Editing a nanobody against an Actinomycetota thioredoxin family protein

The nanobody covers a helical face and a neighbouring strand on its target, a thioredoxin family protein from Actinomycetota. This surface mixes glutamates and an arginine with small nonpolar patches. All structures and binding outcomes here are computed, and none is measured.

Target sequence: MSTQVTIQYFDGCPSWTLALENLEAAAREVGVQLEVTEQLVETSEDAERLGFVGSPTILLGGTDPFAPSEPRPALACRLFETPRGPSGSPTVAQLVTALRSAQSTPSG

Starting nanobody: EVQLVESGGGLVQAGGSLRLFCAASGFTSKHYTIAWLRQAPGKRREWVADIGYYGYAFYADSVKDRFTISRDNAKNTVSLQMNSLKPEDTAIYFCARVRPGKISNDYDDEGLYDYWGQGTQVTVSS

In silico complex, binder last:
Amino acid sequence: MSTQVTIQYFDGCPSWTLALENLEAAAREVGVQLEVTEQLVETSEDAERLGFVGSPTILLGGTDPFAPSEPRPALACRLFETPRGPSGSPTVAQLVTALRSAQSTPSG
Amino acid sequence: EVQLVESGGGLVQAGGSLRLFCAASGFTSKHYTIAWLRQAPGKRREWVADIGYYGYAFYADSVKDRFTISRDNAKNTVSLQMNSLKPEDTAIYFCARVRPGKISNDYDDEGLYDYWGQGTQVTVSS
């Protein structure tokens, strides 16, 4: 069964391609198939409408596993806390954890 | 138009080394995964290794620790360093591009790839 994934991104922040590659590696490690949709966020109005907190945003089954506790929509670059410090993408290991958690609580 | 051209094949004795190259040209985006697959006589094509633009790589169990895939993004080339070669590594080796946006757990599936090279022969003698 495929997990639905949306990668939301802003053209000014190219880290979403690293996030996609890390997500692919994580999915292969977990052994899951993903259906990935790339969603360009072009305007601050769209960022507010979507609740887009920065590029990239990774939605697993519609849910951001890295959501900040107080999300503030912004057409901006996003930083993820990783063991090696702030990065434009979660690590493969962090995405493995997120994918495994999503499989434990599937939603449509 | 995307073209993939393999080179570096040849005859080598068991235990030897060989380096294959895949030159990519005619593409508009660089963010693709390139794979090596091989086809031994009388067998289906099988996945060997692949590498993404940022260098994340995977290997089939049969070649793990003997082969190293690498990528030079400035030259648009992917290479496969093959060490400790065995007669069972004898095959035609192809490079291929993984279709963007598809994440699968069956990398032997030829439908996963949208562009293929013509192949380069590797022959490992005893």
């Amino acid at each position: 069964m495929s997990t639905q994934v949306t990668i939301q991104y802003f053209d000014g922040c190219p880290s979403w391609t690293l996030a996609l590659e890390n997500l692919e590696a994580a999915a292969r490690e977990v052994g899951v198939q993903l259906e990935v949709t790339e969603q360009l966020v072009e305007t601050s109005e769209d960022a507010e409408r979507l609740g887009f907190v920065g590029s990239p945003t990774i939605l697993l089954g519609g849910t951001d596993p890295f959501a900040p506790s107080e999300p503030r929509p912004a057409l901006a670059c996003r930083l993820f806390e990783t063991p090696r410090g702030p990065s434009g993408s979660p690590t493969v290991a962090q995405l493995v954890t997120a994918l495994r958690s999503a499989q434990s609580t599937p939603s449509g | 138009e995307v073209q993939l051209v393999e080179s570096g094949g040849g005859l080598v004795q068991a235990g030897g080394s060989l380096r294959l190259f895949c030159a990519a040209s005619g593409f508009t985006s660089k963010h693709y995964t390139i794979a090596w697959l091989r086809q031994a006589p009388g067998k289906r094509r099988e996945w060997v290794a692949d590498i993404g633009y940022y260098g994340y790589a995977f290997y089939a169990d049969s070649v793990k620790d003997r082969f190293t895939i690498s990528r030079d993004n400035a030259k648009n080339t992917v290479s496969l360093q093959m060490n400790s070669l065995k007669p069972e590594d004898t095959a035609i080796y192809f490079c291929a591009r993984v279709r963007p946006g598809k994440i699968s757990n069956d990398y032997d599936d030829e439908g996963l790839y949208d562009y293929w090279g013509q192949g380069t022969q590797v022959t490992v003698s005893s």

Numbering runs sequentially along each chain, without an antibody scheme. The binder's three variable loops are CDR1, CDR2 and CDR3. Each mutant is compared with the current lead, initially the starting nanobody.

1. Put simply, Tyr53Arg is predicted to make this binder stick far less tightly. In CDR2, Tyr53 hydrogen-bonds through its backbone to target Glu21. Arginine could offer the same bond, yet the mutant cannot be placed reliably, so that contact does not explain the loss.

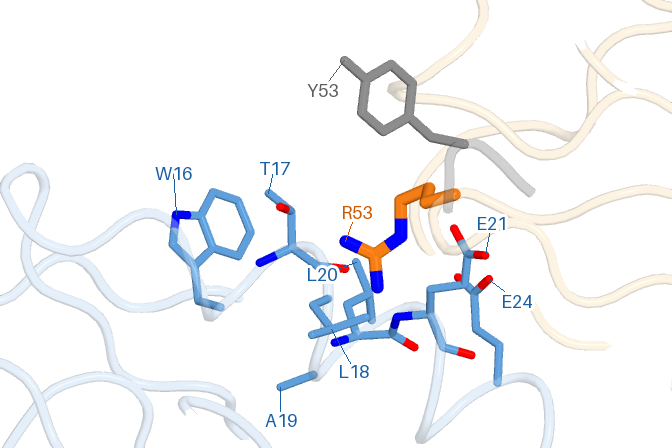
Tyr53Arg overlaid on the lead's pose near target Leu20 and Glu21, with the old side chain gray, the new one orange and target residues blue. Dashes in these pictures mark polar contacts in a single prediction; some don't hold up in repeat predictions, and the text doesn't count them.

2. Compared with the current lead, the binder carrying Tyr54Ser shows a large loss of predicted affinity. Tyr54 in CDR2 lies against target Thr17, Leu18 and Glu21 and hydrogen-bonds to Thr17. The mutant's placement is uncertain, and serine is probably too short to cover this patch.

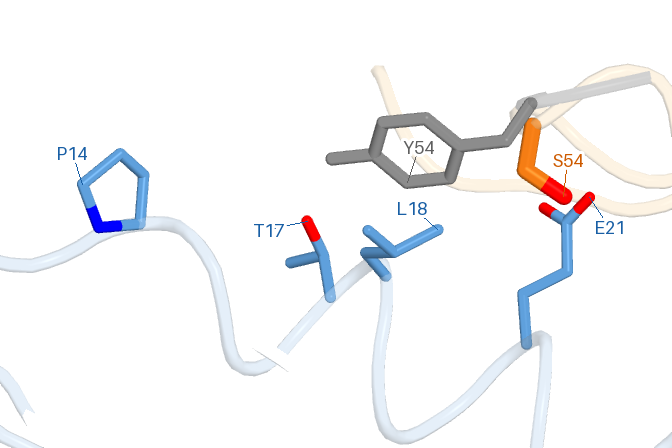
Tyr54Ser overlaid on the lead's pose, with target Thr17, Leu18 and Glu21.

3. The Thr33Arg mutant is expected to bind more avidly than the current lead. Thr33 in CDR1 only grazes target Glu24. Arginine might benefit from that nearby acid, but its modelled neighbour is the like-charged target Arg28, so the contacts leave the gain unexplained. Thr33Arg is carried forward.

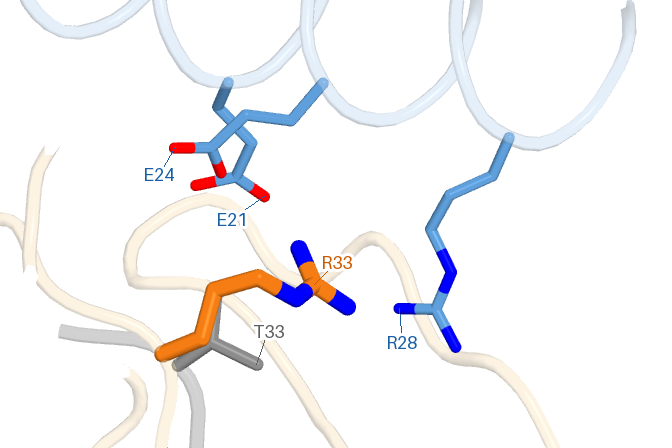
Thr33Arg with target Glu21, Glu24 and Arg28.

4. My prediction is that Tyr53Arg, now alongside Arg33, greatly weakens binding. The lead has the backbone bond from Tyr53 to target Glu21, while the mutant again finds no convincing fit. The repeat suggests that this side chain matters, perhaps for loop shape.

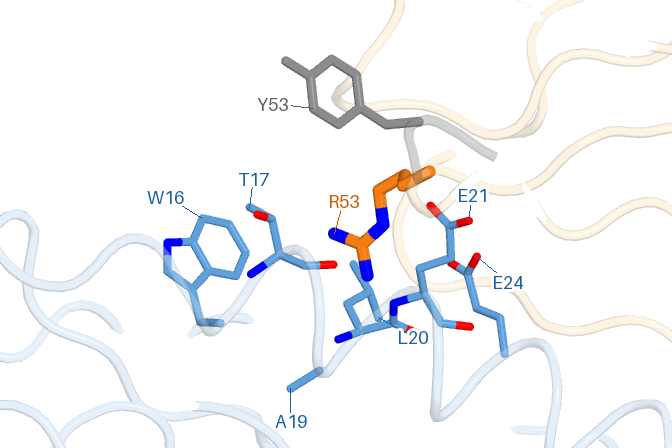
Tyr53Arg overlaid on the lead's pose, with target Leu20, Glu21 and Glu24.

5. In short, Asp50Ser is predicted to loosen the binder's hold. Asp50 in CDR2 forms a salt bridge with target Arg28, whereas serine makes no lasting contact. Gains elsewhere, including a bridge from binder Lys102 to target Glu35, apparently fail to compensate.

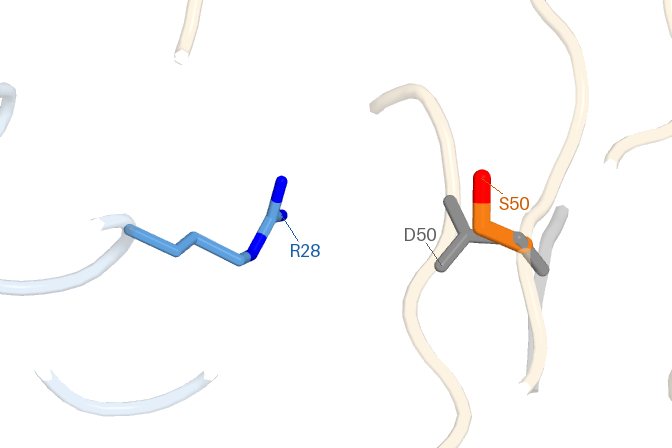
Asp50Ser with target Arg28.

6. Relative to the current lead, the binder carrying Asp50Lys shows a large drop in computed affinity. The acid that pairs with target Arg28 becomes a positive charge, and no dependable pose emerges. Repulsion would explain why lysine fares worse than serine.

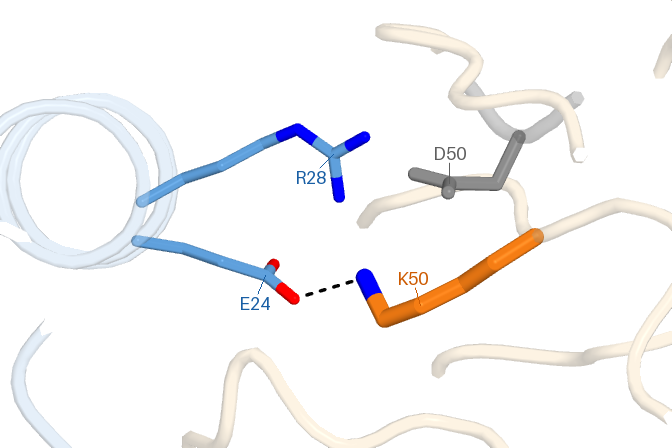
Asp50Lys with target Glu24 and Arg28.

7. The Tyr107Leu mutant is predicted to bind more avidly than the current lead. Both side chains at this CDR3 position rest against target Arg28. Binder Ser104 now touches and hydrogen-bonds to target Gln33, and binder Lys102 packs against target Glu35, so the smaller leucine may let the loop settle along the strand. Tyr107Leu joins Thr33Arg in the lead.

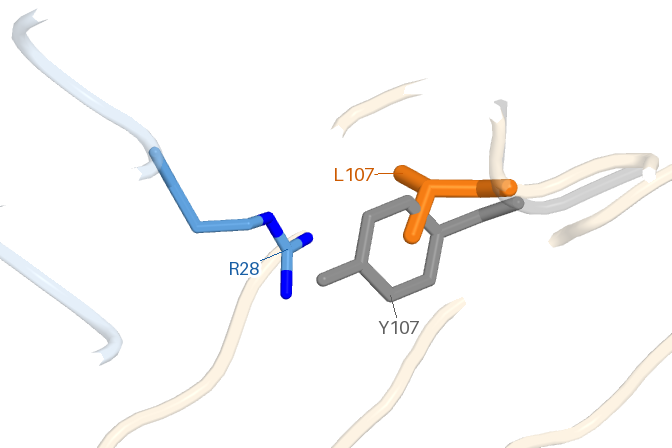
Tyr107Leu with target Arg28.

8. I expect that Phe58Gln sharply weakens binding. Phe58 in CDR2 covers target Ala25 and Arg28, and the mutant has no well-defined position. Polar, flexible glutamine is probably a poor substitute for a flat ring against alanine and the long arginine side chain.

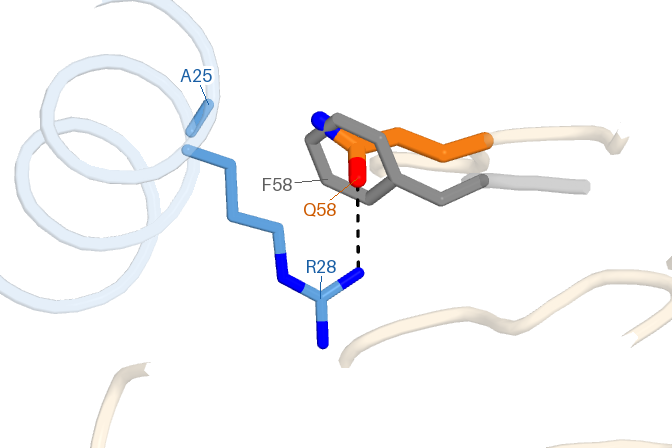
Phe58Gln with target Ala25 and Arg28.

9. Put simply, Ser104Gln makes the modelled binder stick less tightly. Glutamine still touches target Gln33 but loses serine's hydrogen bond to it. Its CDR3 neighbour Asn105 also shifts from target Arg28 to Gly31, suggesting that the longer side chain displaces the loop.

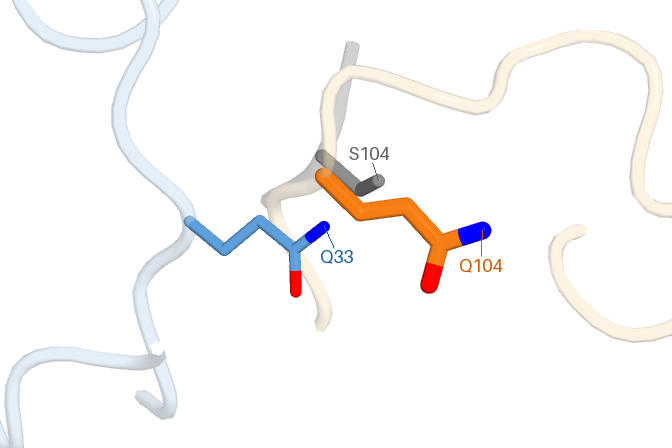
Ser104Gln with target Gln33.

10. Against the current lead, the binder carrying Gly52Asn shows a steep loss of predicted affinity. Gly52 in CDR2 only brushes target Glu21, and the mutant's pose is unresolved. An added side chain may crowd or bend the following stretch of backbone, which hydrogen-bonds to that glutamate.

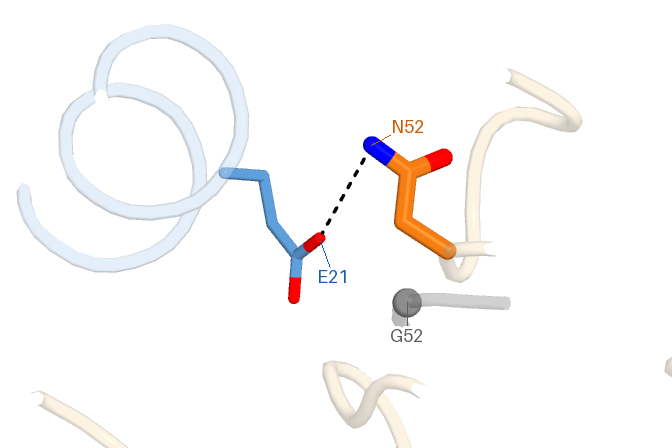
Gly52Asn with target Glu21.

11. The His31Asp mutant is expected to bind far less avidly than the current lead. His31 in CDR1 nestles against target Trp16, Thr17 and Leu20 and hydrogen-bonds to Glu38. The mutant cannot be positioned with confidence, but aspartate plausibly offers less packing surface and repels Glu38.

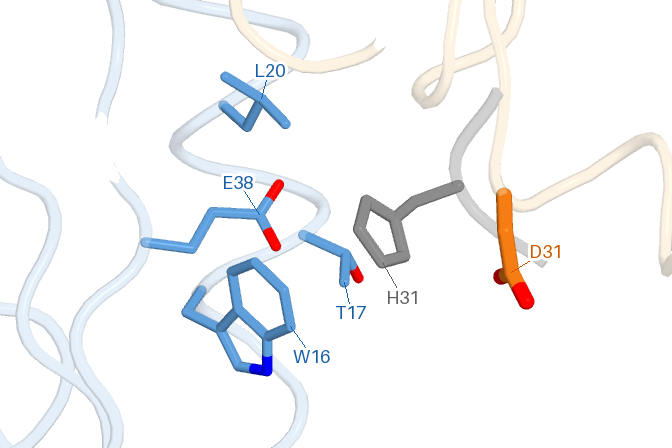
His31Asp overlaid on the lead's pose, with target Trp16, Thr17, Leu20 and Glu38.

12. My prediction is that Tyr54Arg leaves binding about unchanged. Arginine reproduces tyrosine's packing against target Thr17, Leu18 and Glu21 and keeps its hydrogen bonds, though binder Tyr56 loses touch with target Val92. Given the serine result, reach seems to matter more here than an aromatic ring. The lead keeps Tyr54.

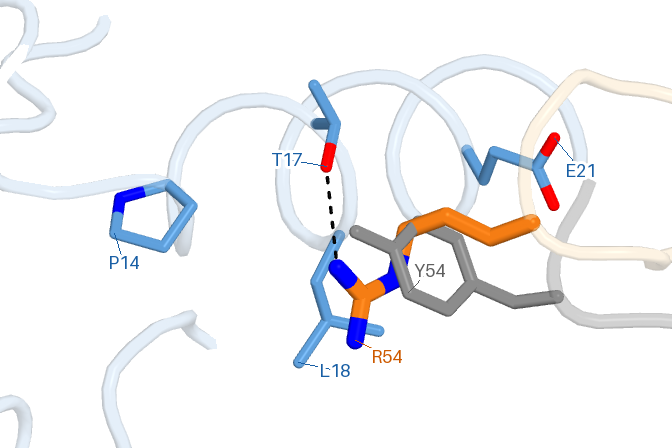
Tyr54Arg with target Pro14, Thr17, Leu18 and Glu21.

13. In short, Arg33Asp and Tyr56Arg together are predicted to make the binder stick far less tightly. In the current lead, Arg33 forms a salt bridge with target Glu24, and Tyr56 in CDR2 lies over target Glu21, Ala25 and Val92. The mutant yields no trustworthy pose. Repulsion from Glu24 or lost ring packing could be responsible, and the two cannot be separated.

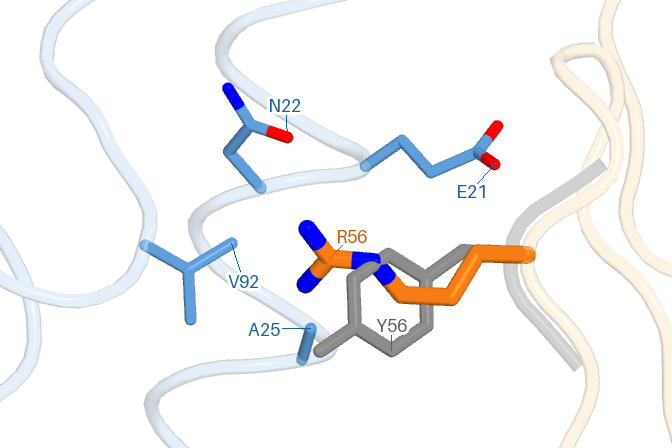
Tyr56Arg overlaid on the lead's pose, with target Glu21, Ala25 and Val92.

14. Compared with the current lead, the binder carrying Asn105Val shows a loss of computed affinity. Asn105 leans on target Arg28 and hydrogen-bonds to its backbone, while valine touches target Gly31 instead. Valine's side chain cannot hydrogen-bond, which probably costs CDR3 its hold on Arg28.

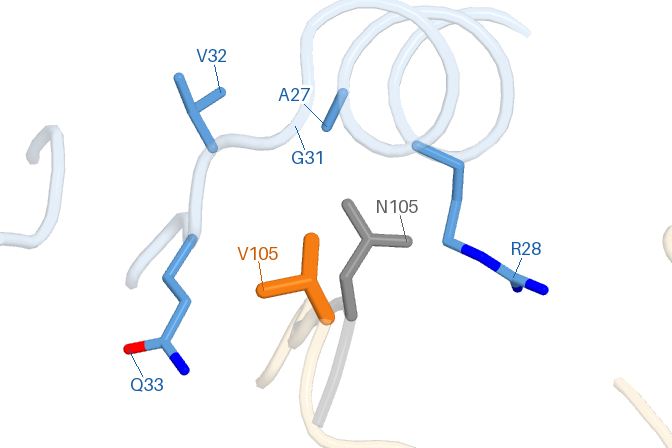
Asn105Val with target Arg28 and Gly31.

15. The Gly101Pro mutant is predicted to bind much less avidly than the current lead. Gly101 in CDR3 pairs backbone to backbone with Val36 on the target strand, and the mutant has no reliable placement. Proline lacks an amide hydrogen and restricts the backbone, either of which could break this pairing.

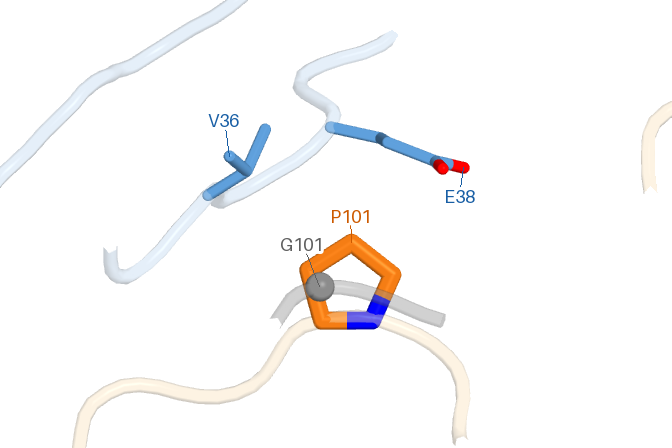
Gly101Pro overlaid on the lead's pose, with target Val36 and Glu38.

16. I expect that Asn105Trp greatly weakens binding. Tryptophan gives up asparagine's contacts with target Arg28, lying against Gly31 and Val32 and hydrogen-bonding to the Gly31 backbone. As with valine, contact with this target loop seems a poor exchange, and the bulk may add strain.

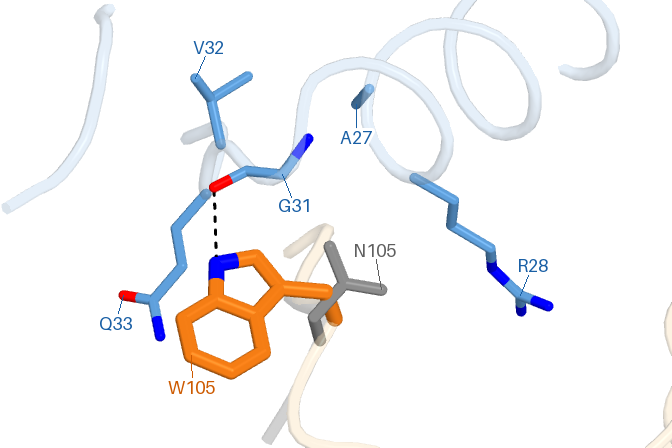
Asn105Trp with target Arg28, Gly31 and Val32.

17. Put simply, Lys102Ile and Ile103Val together are predicted to make the binder stick more tightly. In CDR3, Lys102 rests on target Glu35, whereas Ile102 only skims target Leu34. Val103 keeps isoleucine's contacts with target Glu24 and Leu34, including the backbone bond to Leu34, and trades Val36 for Arg28. Binder Arg33 loses its salt bridge and Ser104 its hydrogen bond, so the contacts do not readily explain the gain. Neither edit can be credited alone, and both are kept.

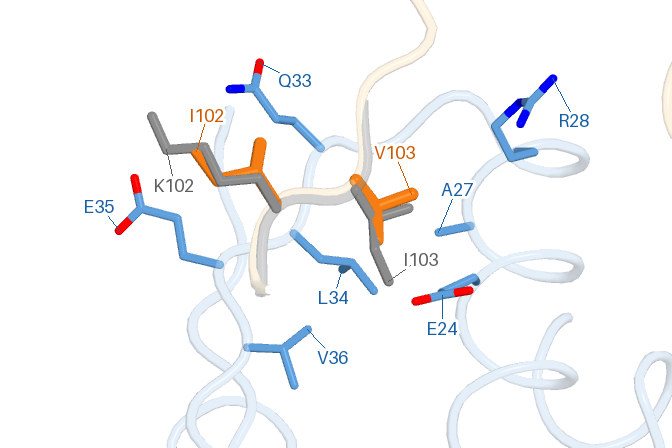
Lys102Ile and Ile103Val with target Glu24, Arg28, Leu34, Glu35 and Val36.

The best design overall carries Thr33Arg, Lys102Ile, Ile103Val and Tyr107Leu. Its predicted binding is far better than that of the starting nanobody, and its interface is modelled with moderate confidence.

Final nanobody: EVQLVESGGGLVQAGGSLRLFCAASGFTSKHYRIAWLRQAPGKRREWVADIGYYGYAFYADSVKDRFTISRDNAKNTVSLQMNSLKPEDTAIYFCARVRPGIVSNDLDDEGLYDYWGQGTQVTVSS

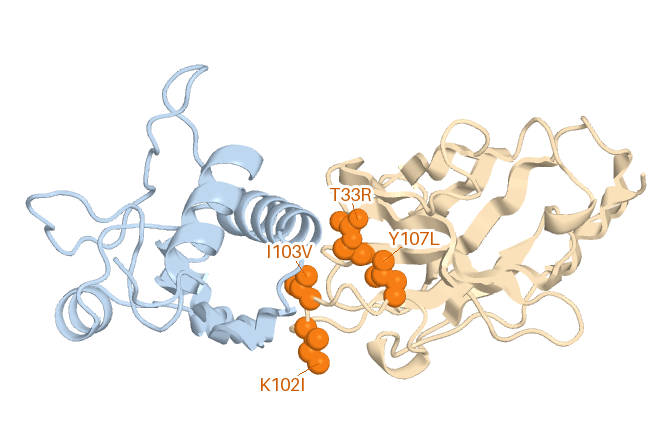
The whole final complex, with the target pale blue, the binder pale orange and side chains that differ from the start as orange spheres.

The predictions favor a binder that grips target Glu21 and Arg28 on the helix while pairing its CDR3 backbone with target Leu34 and Val36 on the strand. Around Arg28, they favor an acid at binder position 50, phenylalanine at 58, a compact hydrogen-bonding asparagine at 105 and leucine over tyrosine at 107. Around Glu21, they favor keeping binder Gly52 and Tyr53, with a long side chain such as tyrosine or arginine at 54. Binder Tyr56 also packs here, though it is never edited alone.

In CDR1, the preferred residues are His31 and Arg33. Along the strand they are binder Gly101, a small polar Ser104, and nonpolar Ile102 and Val103 as a pair. The predictions argue against neutralizing or reversing the charge at 50, placing an acid at 31 or arginine at 53, shrinking 54, making 58 polar, adding bulk at 52, 104 or 105, and putting proline where the backbones pair.